# Stepwise edits to a minibinder against a YdhG-like domain-containing protein

The target was a YdhG-like domain-containing protein.

Target sequence: MATEPGDADVEAYVAAVEHPVRRRDAQRLLDLMGRISDERPRMWGSSIVGFGQYHYRYPSGREGDGPTASFSPRKAAITVYLPDGVGPHADELARLGAHTTGKGCLYLKDLDAVDLRVLEGIVRSSYETVTDGVFGSRAEG

Starting binder sequence: DEEEKEEEKEDLFDDLMFILMQHGGSKSELEQFEKYFSKGNKKKLLEFFRKNFPGAEKEVEKYLNQ

Predicted complex (target, then binder):
Amino acid sequence: MATEPGDADVEAYVAAVEHPVRRRDAQRLLDLMGRISDERPRMWGSSIVGFGQYHYRYPSGREGDGPTASFSPRKAAITVYLPDGVGPHADELARLGAHTTGKGCLYLKDLDAVDLRVLEGIVRSSYETVTDGVFGSRAEG
Amino acid sequence: DEEEKEEEKEDLFDDLMFILMQHGGSKSELEQFEKYFSKGNKKKLLEFFRKNFPGAEKEVEKYLNQ
């Protein structure tokens, strides 16, 4: 039985996640980000599941692409990447439930410990900001 | 201990990955970053960022020296 190329890679990756909470939550994030983006998931590197793609150009002349919404199931937590940073989401993060943050990362140990409506709002807001070109407007200049 | 050190390593990986994505890392550059990171070679990792993402080197060095 053949599957679509990108979908097969993501499906195999998620199925191989050993930690049952991470695996369950990876499936939930697949559904959530799929709804937000209306895009098929793709692997970015060996461990990041991404939806959509943005393009930008730094003042140095460097150009690049990244997934507009993405996550990675790690051993200690599931990581949700926010390309527009965590700062724009501070009010929503205060209402989210159990989490920690890194530089531009949201770390979630158990999606049952957070308000999924709040999480969806954060990811949707980030997705829209990145898609609208606010994040990439510097690259055009 | 082992669990705390693994979590710190994963957090470092994600912070550096975010920096790389913010500076325009391609899919192949993400894969190369992952290779250097998994081998624990800080010198090669800094050289990778210095060569490919010159705006990011100082920030990456800060994270690697924490």
């Amino acid at each position: 039985m053949a599957t679509e190329p990108g979908d097969a890679d993501v499906e195999a990756y998620v199925a191989a996640v050993e930690h049952p909470v991470r695996r369950r939550d990876a499936q939930r994030l697949l559904d959530l980000m799929g709804r937000i983006s209306d895009e098929r998931p793709r692997m970015w590197g060996s461990s990041i599941v991404g939806f959509g793609q943005y393009h930008y150009r730094y003042p140095s002349g460097r150009e690049g692409d990244g997934p507009t919404a993405s996550f990675s199931p790690r051993k200690a937590a599931i990581t949700v990447y926010l390309p527009d940073g965590v700062g724009p989401h501070a009010d929503e993060l205060a209402r989210l439930g159990a989490h920690t943050t890194g530089k531009g990362c949201l770390y979630l140990k158990d999606l049952d410990a957070v308000d999924l409506r709040v999480l969806e709002g954060i990811v949707r807001s980030s997705y829209e900001t990145v898609t609208d070109g606010v994040f990439g407007s510097r690259a055009e200049g | 201990d082992e669990e705390e050190k693994e979590e710190e390593k994963e957090d470092l990986f994600d912070d550096l990955m975010f920096i790389l994505m913010q500076h325009g890392g391609s899919k192949s550059e993400l894969e190369q970053f992952e290779k250097y990171f998994s081998k624990g070679n800080k010198k090669k990792l800094l050289e990778f960022f210095r060569k490919n993402f010159p705006g990011a080197e100082k920030e990456v060095e800060k994270y690697l020296n924490q």

All structures and outcomes described here were predicted by computation, and none was measured in an experiment.

## Step 1: D11->Q, F13->L and K27->N

The binder edits D11->Q, F13->L and K27->N were predicted to stabilize the complex greatly, and this design became the current lead. In helix 1, D11 had only grazed target Y107, whereas Q11 packed against it and formed a backbone hydrogen bond. L13 rested on target R74, as F13 had. In helix 2, N27 exchanged a hydrogen bond to the backbone of target M43 for one to that of G45, and also packed against target W44. Closer fits at positions 11 and 27 may explain the gain, although no edit was isolated.

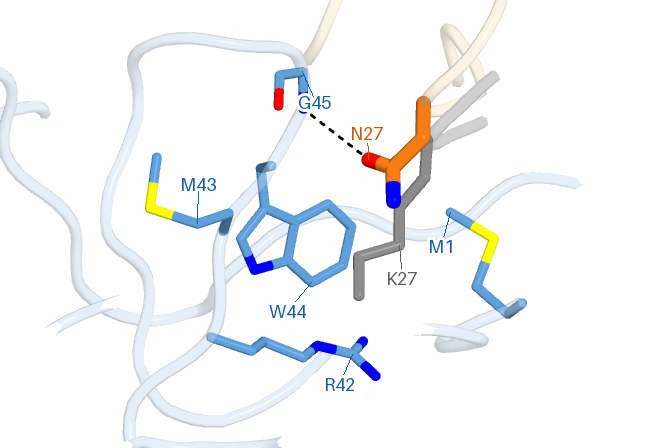
K27->N near target M43, W44 and G45, with the old side chain in gray, the new one in orange and target residues in blue. Only one of the repeated predictions is pictured each time, with dashes for its possible hydrogen bonds; the description keeps to bonds found in a majority of the models.

## Step 2: Q11->Y, E31->A and E59->S

With Q11->Y, E31->A and E59->S, the design came out behind the current lead in the prediction. Y11 retained the glutamine's contacts with target Y107, and A31 in helix 2 still lay against target G45. In helix 4, S59 gave up the glutamate's packing and salt bridge with target K103. That was the most visible loss, but it need not have been the cause.

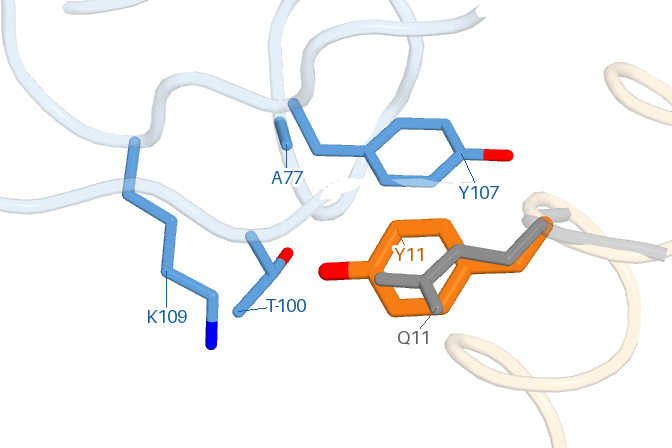
Q11->Y beside target A77, T100, Y107 and K109.

## Step 3: E29->Q, K39->A, L45->I and E59->A

Combining E29->Q, K39->A, L45->I and E59->A left predicted stability about unchanged, and the current lead was kept. Binder positions 39 and 45 made no lasting contact with the target before or after. Q29 lost the salt bridge to target R62, and A59 lost the one to target K103. Both bridges therefore appeared dispensable here, which weakened the case for blaming the lost bridge in step 2.

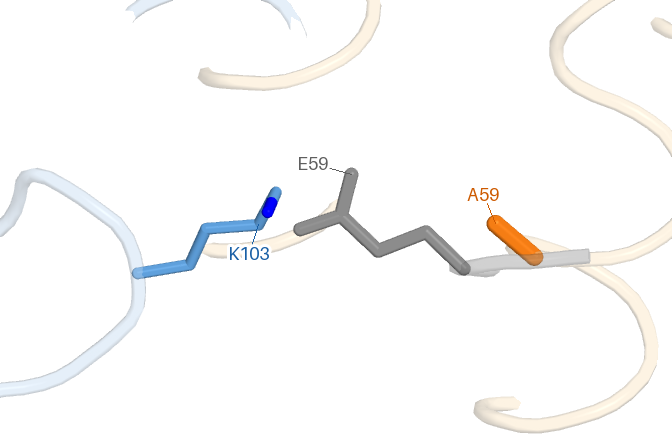
E59->A shown with target K103.

## Step 4: D15->E, M17->Y and Y63->H

The modelled interface neither improved nor deteriorated appreciably with D15->E, M17->Y and Y63->H, which were not carried forward. E15 in helix 1 preserved the hydrogen bonds to target Y107 and the K103 backbone, while its packing moved to target G102. Y17 met target I48 as the methionine had. Binder H63 and I19 no longer leaned on target K103, suggesting some latitude in how that lysine was covered.

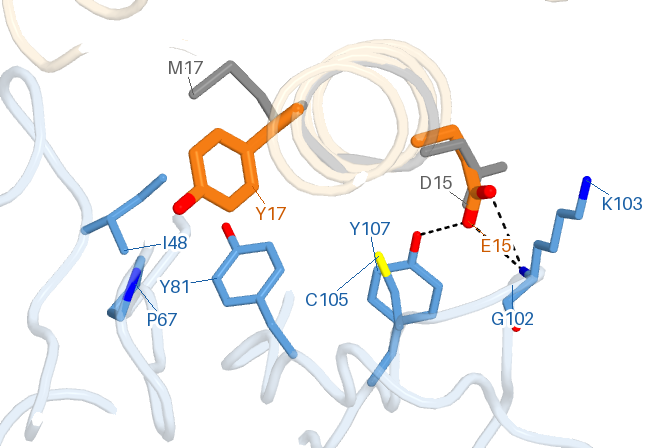
D15->E and M17->Y among target I48, Y81, G102, K103 and Y107.

## Step 5: E10->W, Q11->L, E59->Y and Y63->Q

The design carrying E10->W, Q11->L, E59->Y and Y63->Q was expected to be a far weaker binder and was discarded. It could not be placed reliably on the target, so its contacts were unknown. In the current lead, E10 in helix 1 hydrogen-bonded to the backbone of target K75 and A76. A carboxylate suits this basic loop, and a tryptophan side chain cannot accept the same bonds, but any of the other edits could also have contributed.

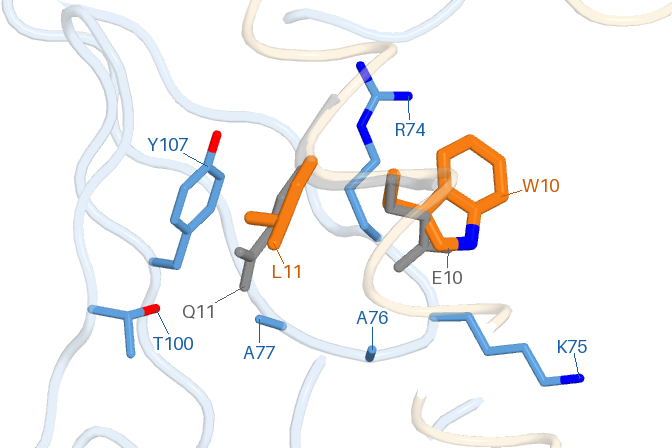
E10->W and Q11->L with target R74, K75, A76 and Y107.

## Step 6: D14->N, F18->Y, E31->Q and E34->F

Together, D14->N, F18->Y, E31->Q and E34->F were predicted to destabilize the complex and were dropped. In helix 1, D14 had formed a salt bridge with target R74 and hydrogen bonds with T79 and Y81; neutral N14 bonded to target Y107 instead. In helix 2, F34 lost the glutamate's hydrogen bonds to target S46 and S47, and Q31 left target G45. Y18 stayed against target K103 and G104. The binder shifted, and its E10 released the target backbone, plausibly because polar anchors on both helices had been removed together.

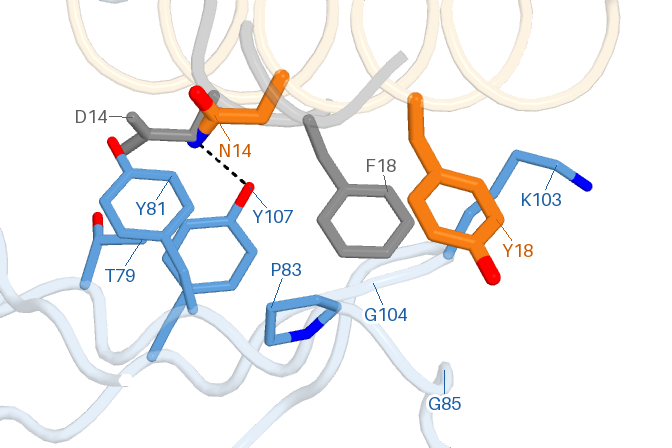
F18->Y and D14->N near target T79, Y81, G85, K103, G104 and Y107.

## Step 7: N52->A

On its own, N52->A came out behind in the prediction, so the current lead stood. N52 in helix 3 had only brushed target R62, while A52 made a backbone hydrogen bond to it. Elsewhere, binder F18 lost contact with target L82, but that had also happened in the neutral steps 3 and 4. The contacts did not explain this result.

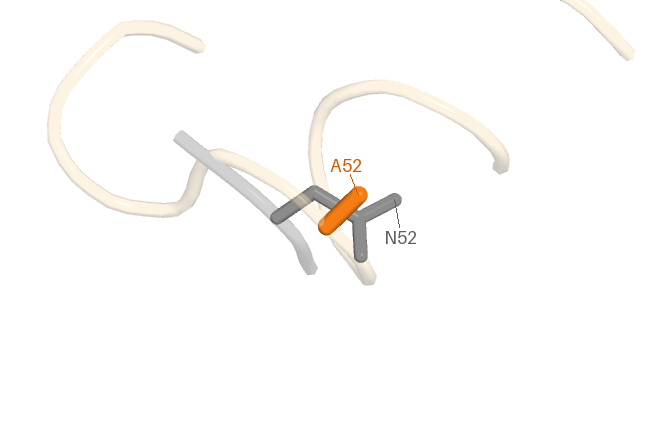
N52->A, with no target residue near enough to be drawn.

## Step 8: E7->I, H23->M, G24->Y and E34->Y

The modelled interface deteriorated sharply with E7->I, H23->M, G24->Y and E34->Y, and none was retained. No dependable binding arrangement emerged. In the current lead, binder E7 paired with target K109, H23 lay against target Y58, the backbone of loop residue G24 bonded to target R62, and E34 bonded to target S46 and S47. Removing the carboxylates or crowding the glycine loop with a ring could each have been damaging.

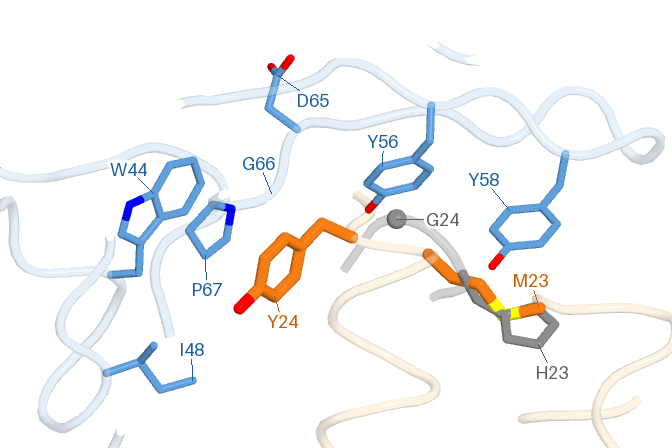
G24->Y and H23->M with target W44, Y56, Y58 and P67.

## Step 9: H23->Q, E31->K, K58->Q and E61->Q

H23->Q, E31->K, K58->Q and E61->Q gave a design expected to be a stronger binder, which became the current lead. At the end of helix 1, Q23 kept the backbone hydrogen bond to target Y58 without the histidine's packing, and neighboring G24 gained a backbone bond to the same tyrosine. K31 remained against target G45, while binder positions 58 and 61 in helix 4 stayed out of steady contact. A better seated loop was a possible reason, though the edits also made the binder less negative and could not be credited separately.

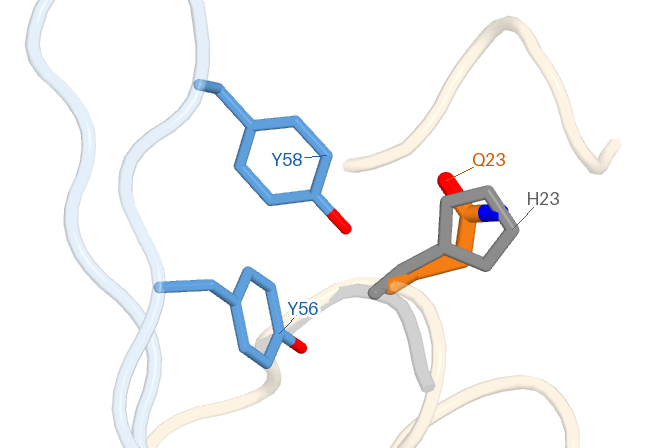
H23->Q beside target Y56 and Y58.

## Step 10: L13->D, M21->L, Q22->V and E29->D

The set L13->D, M21->L, Q22->V and E29->D fell behind the current lead in the prediction and was set aside. D13 gained a salt bridge to target R74, L21 kept the packing against target I48, P67 and Y81, and D29 still paired with target R62. However, V22 lost the hydrogen bonds to target Y58 and P83, and binder G24 lost its own to target Y58 and R62. Disruption around the end of helix 1 may have outweighed the new charge pair.

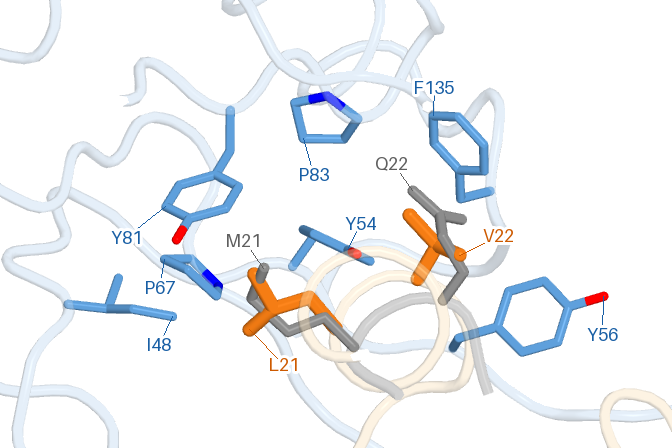
M21->L and Q22->V among target I48, Y54, P67, Y81 and P83.

## Step 11: D14->S

D14->S came out roughly level in the prediction and was not adopted. Serine replaced the salt bridge to target R74 with a hydrogen bond, kept the bond to target T79 and lost contact with target Y81, against which binder F18 now packed. A small polar side chain apparently sufficed at this site, even without a charge.

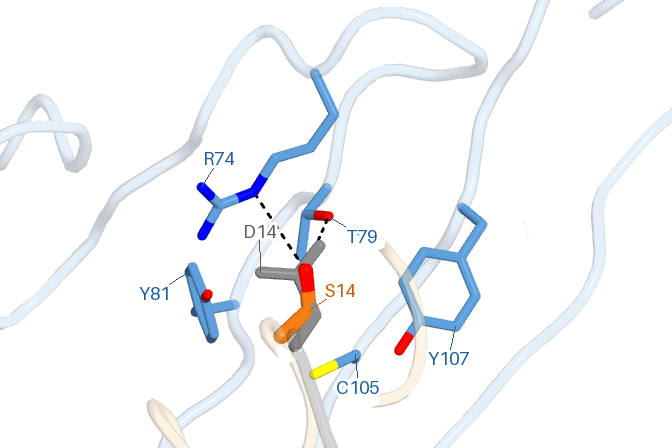
D14->S facing target R74, T79, Y81 and Y107.

## Step 12: G24->D

G24->D was predicted to destabilize the complex severely, so glycine was kept. D24 lay against target Y58, but the backbone hydrogen bonds to target Y58 and R62 disappeared. As a lone edit, this showed directly how sensitive the loop between helices 1 and 2 was. Glycine probably allowed a backbone shape or a close approach that aspartate could not.

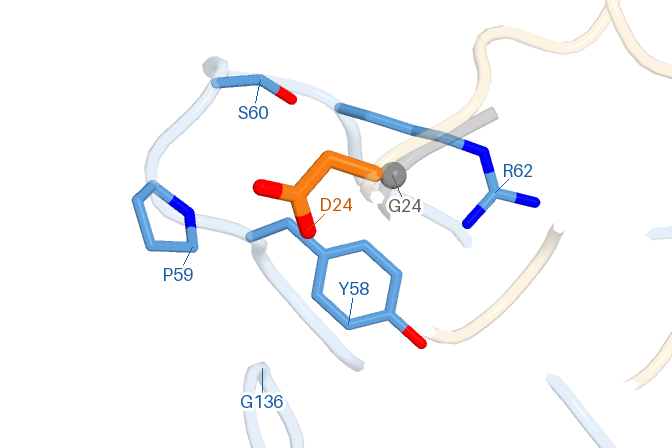
G24->D near target Y58, P59, S60 and R62, with the old binder overlaid on the new pose.

## Step 13: E10->N, G24->A, S26->A and E29->R

A much weaker binder was expected from E10->N, G24->A, S26->A and E29->R, and the current lead was unchanged. N10 still touched target R74 but no longer bonded to the backbone of target K75 and A76. A24 met target E63 and lacked the glycine's backbone bonds, while A26 and R29 made no stable target contact. The result fitted a need for glycine at position 24, although the lost E10 bonds or repulsion between binder R29 and target R62 could also have mattered.

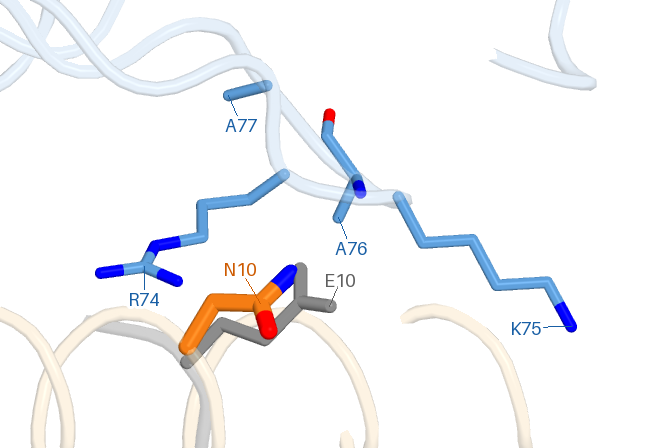
E10->N alongside target R74, K75, A76 and A77.

## Step 14: L13->F, E29->K, L30->I and E34->I

After L13->F, E29->K, L30->I and E34->I, the modelled interface deteriorated greatly, and the edits were discarded. F13 still rested on target R74, but the edited helix 2 positions all disengaged. K29 lost the bridge to target R62, I30 left target W44 and G45, and nonpolar I34 could not reproduce the hydrogen bonds to target S46 and S47. Binder M21 also withdrew from target I48 and Y81. Loosening of helix 2 was a likely cause, with no single edit identifiable as responsible.

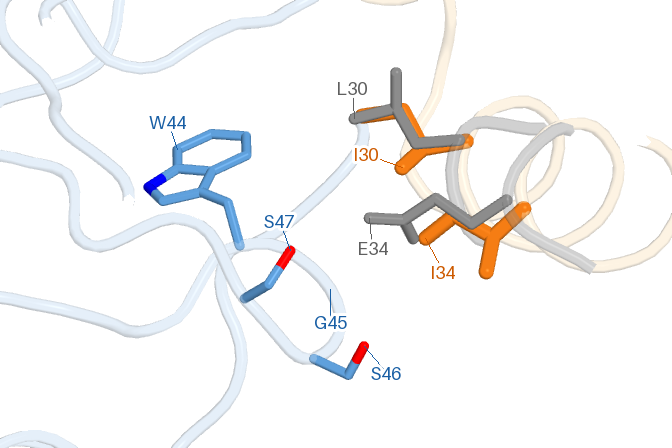
E34->I and L30->I with target W44, G45, S46 and S47.

## Step 15: I19->V, N52->H and E59->D

The prediction placed I19->V, N52->H and E59->D behind the current lead, which was retained. The shorter V19 in helix 1 scarcely reached target K103, and D59 kept its salt bridge to that lysine but lost the packing. H52 only skimmed target R62. Similar packing losses had been tolerated in steps 3 and 4, whereas replacing binder N52 had been unfavorable in step 7, so that position may have contributed again.

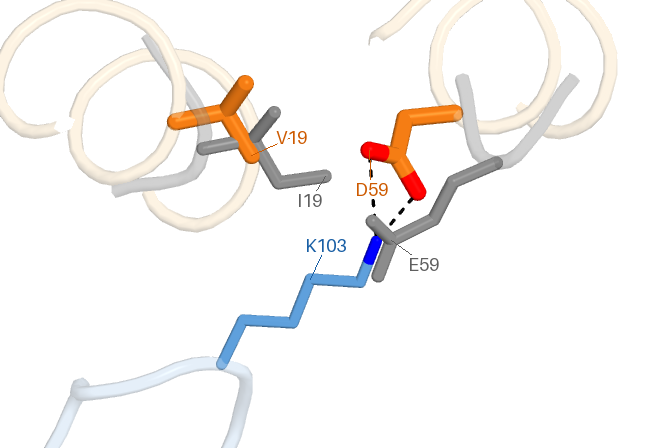
E59->D and I19->V around target K103.

## Step 16: D14->E

D14->E came out far behind in the prediction and was rejected. E14 preserved the salt bridge to target R74 and the hydrogen bonds to target T79 and Y81. Elsewhere, binder Q11 lost its backbone bond to target Y107, and binder E34 lost its bond to the backbone of target S47. Since serine had been tolerated, length seemed more important than charge: the extra methylene may have nudged the binder out of its best position.

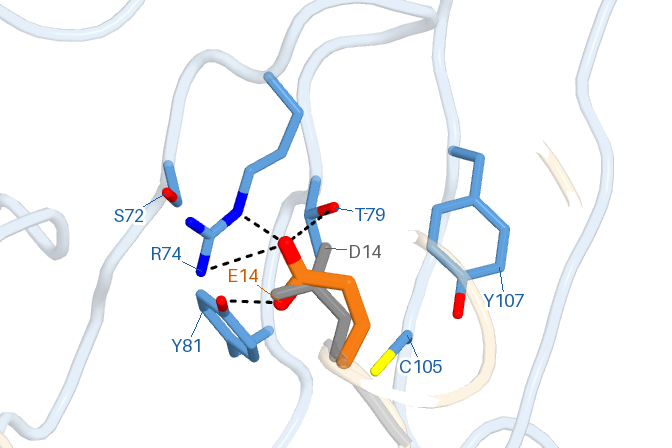
D14->E facing target S72, R74, T79, Y81 and Y107.

## Step 17: F18->Y

With F18->Y, expected binding strength stayed about the same, and phenylalanine remained in the current lead. The ring still lay against target P83, K103 and G104, and the tyrosine added hydrogen bonds to the backbone of target L82, P83 and G85. These bonds may only have repaid the cost of removing water from the hydroxyl. The result also suggested that this edit had not driven the decline in step 6.

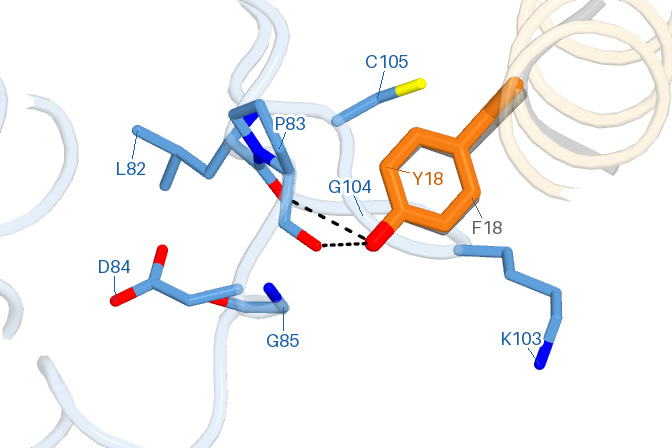
F18->Y among target L82, P83, G85, K103 and G104.

## Step 18: D15->Q

The modelled interface improved with D15->Q, and this design became the current lead. Q15 kept the packing against target K103 and the hydrogen bond to its backbone, lost the bond to target Y107 and gained contact with target G102. Binder D14 now also packed against target R74, and F18 traded target L82 for Y81. Glutamate had reached target G102 too, without a net gain among the edits of step 4. A neutral amide may therefore have suited this stretch of backbone better than a carboxylate.

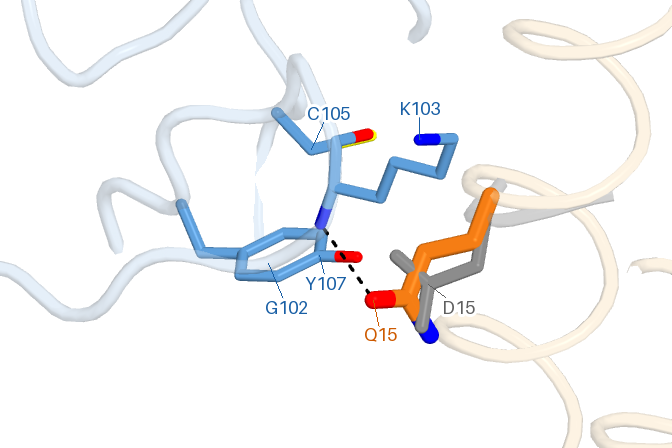
D15->Q beside target G102, K103, C105 and Y107.

## The resulting design

The best design overall came from step 18 and carried D11->Q, F13->L, D15->Q, H23->Q, K27->N, E31->K, K58->Q and E61->Q. It was expected to be a far stronger binder than the starting design, and its interface was modelled with confidence.

Final binder sequence: DEEEKEEEKEQLLDQLMFILMQQGGSNSELKQFEKYFSKGNKKKLLEFFRKNFPGAEQEVQKYLNQ

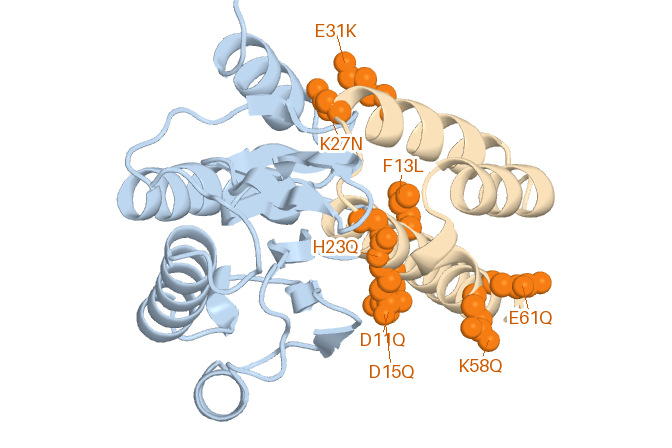
The whole final complex, with the target in pale blue, the binder in pale orange and side chains that differ from the start as orange spheres.

## What the predictions favored

Binder helix 1 carried most of the interface. The predictions favored E10 against the backbone of the target's basic K75 loop, and a short polar residue, aspartate or serine, at position 14 facing target R74 and T79. Glutamine was preferred to aspartate at position 15, beside target G102 and K103. Binder M17 and M21 supplied nonpolar packing around target I48, and either phenylalanine or tyrosine served at position 18.

Beyond that helix, the favored designs kept binder G24, whose backbone bonded to target Y58 and R62, along with L30 against target W44 and E34 bonded to target S46 and S47. The evidence for binder E10, L30 and E34 came only from combined edits, as did that for the adopted Q11, L13, Q23 and N27.

The clearest edits to avoid were D14->E and G24->D, followed by N52->A. Every design that replaced binder E10, G24 or E34, or put a positive charge at position 29, came out behind. By contrast, the salt bridges from binder E29 and E59 could be lost without an evident penalty in one combination. Overall, the predictions appeared to favor a close fit and intact backbone hydrogen bonding over additional charge pairs.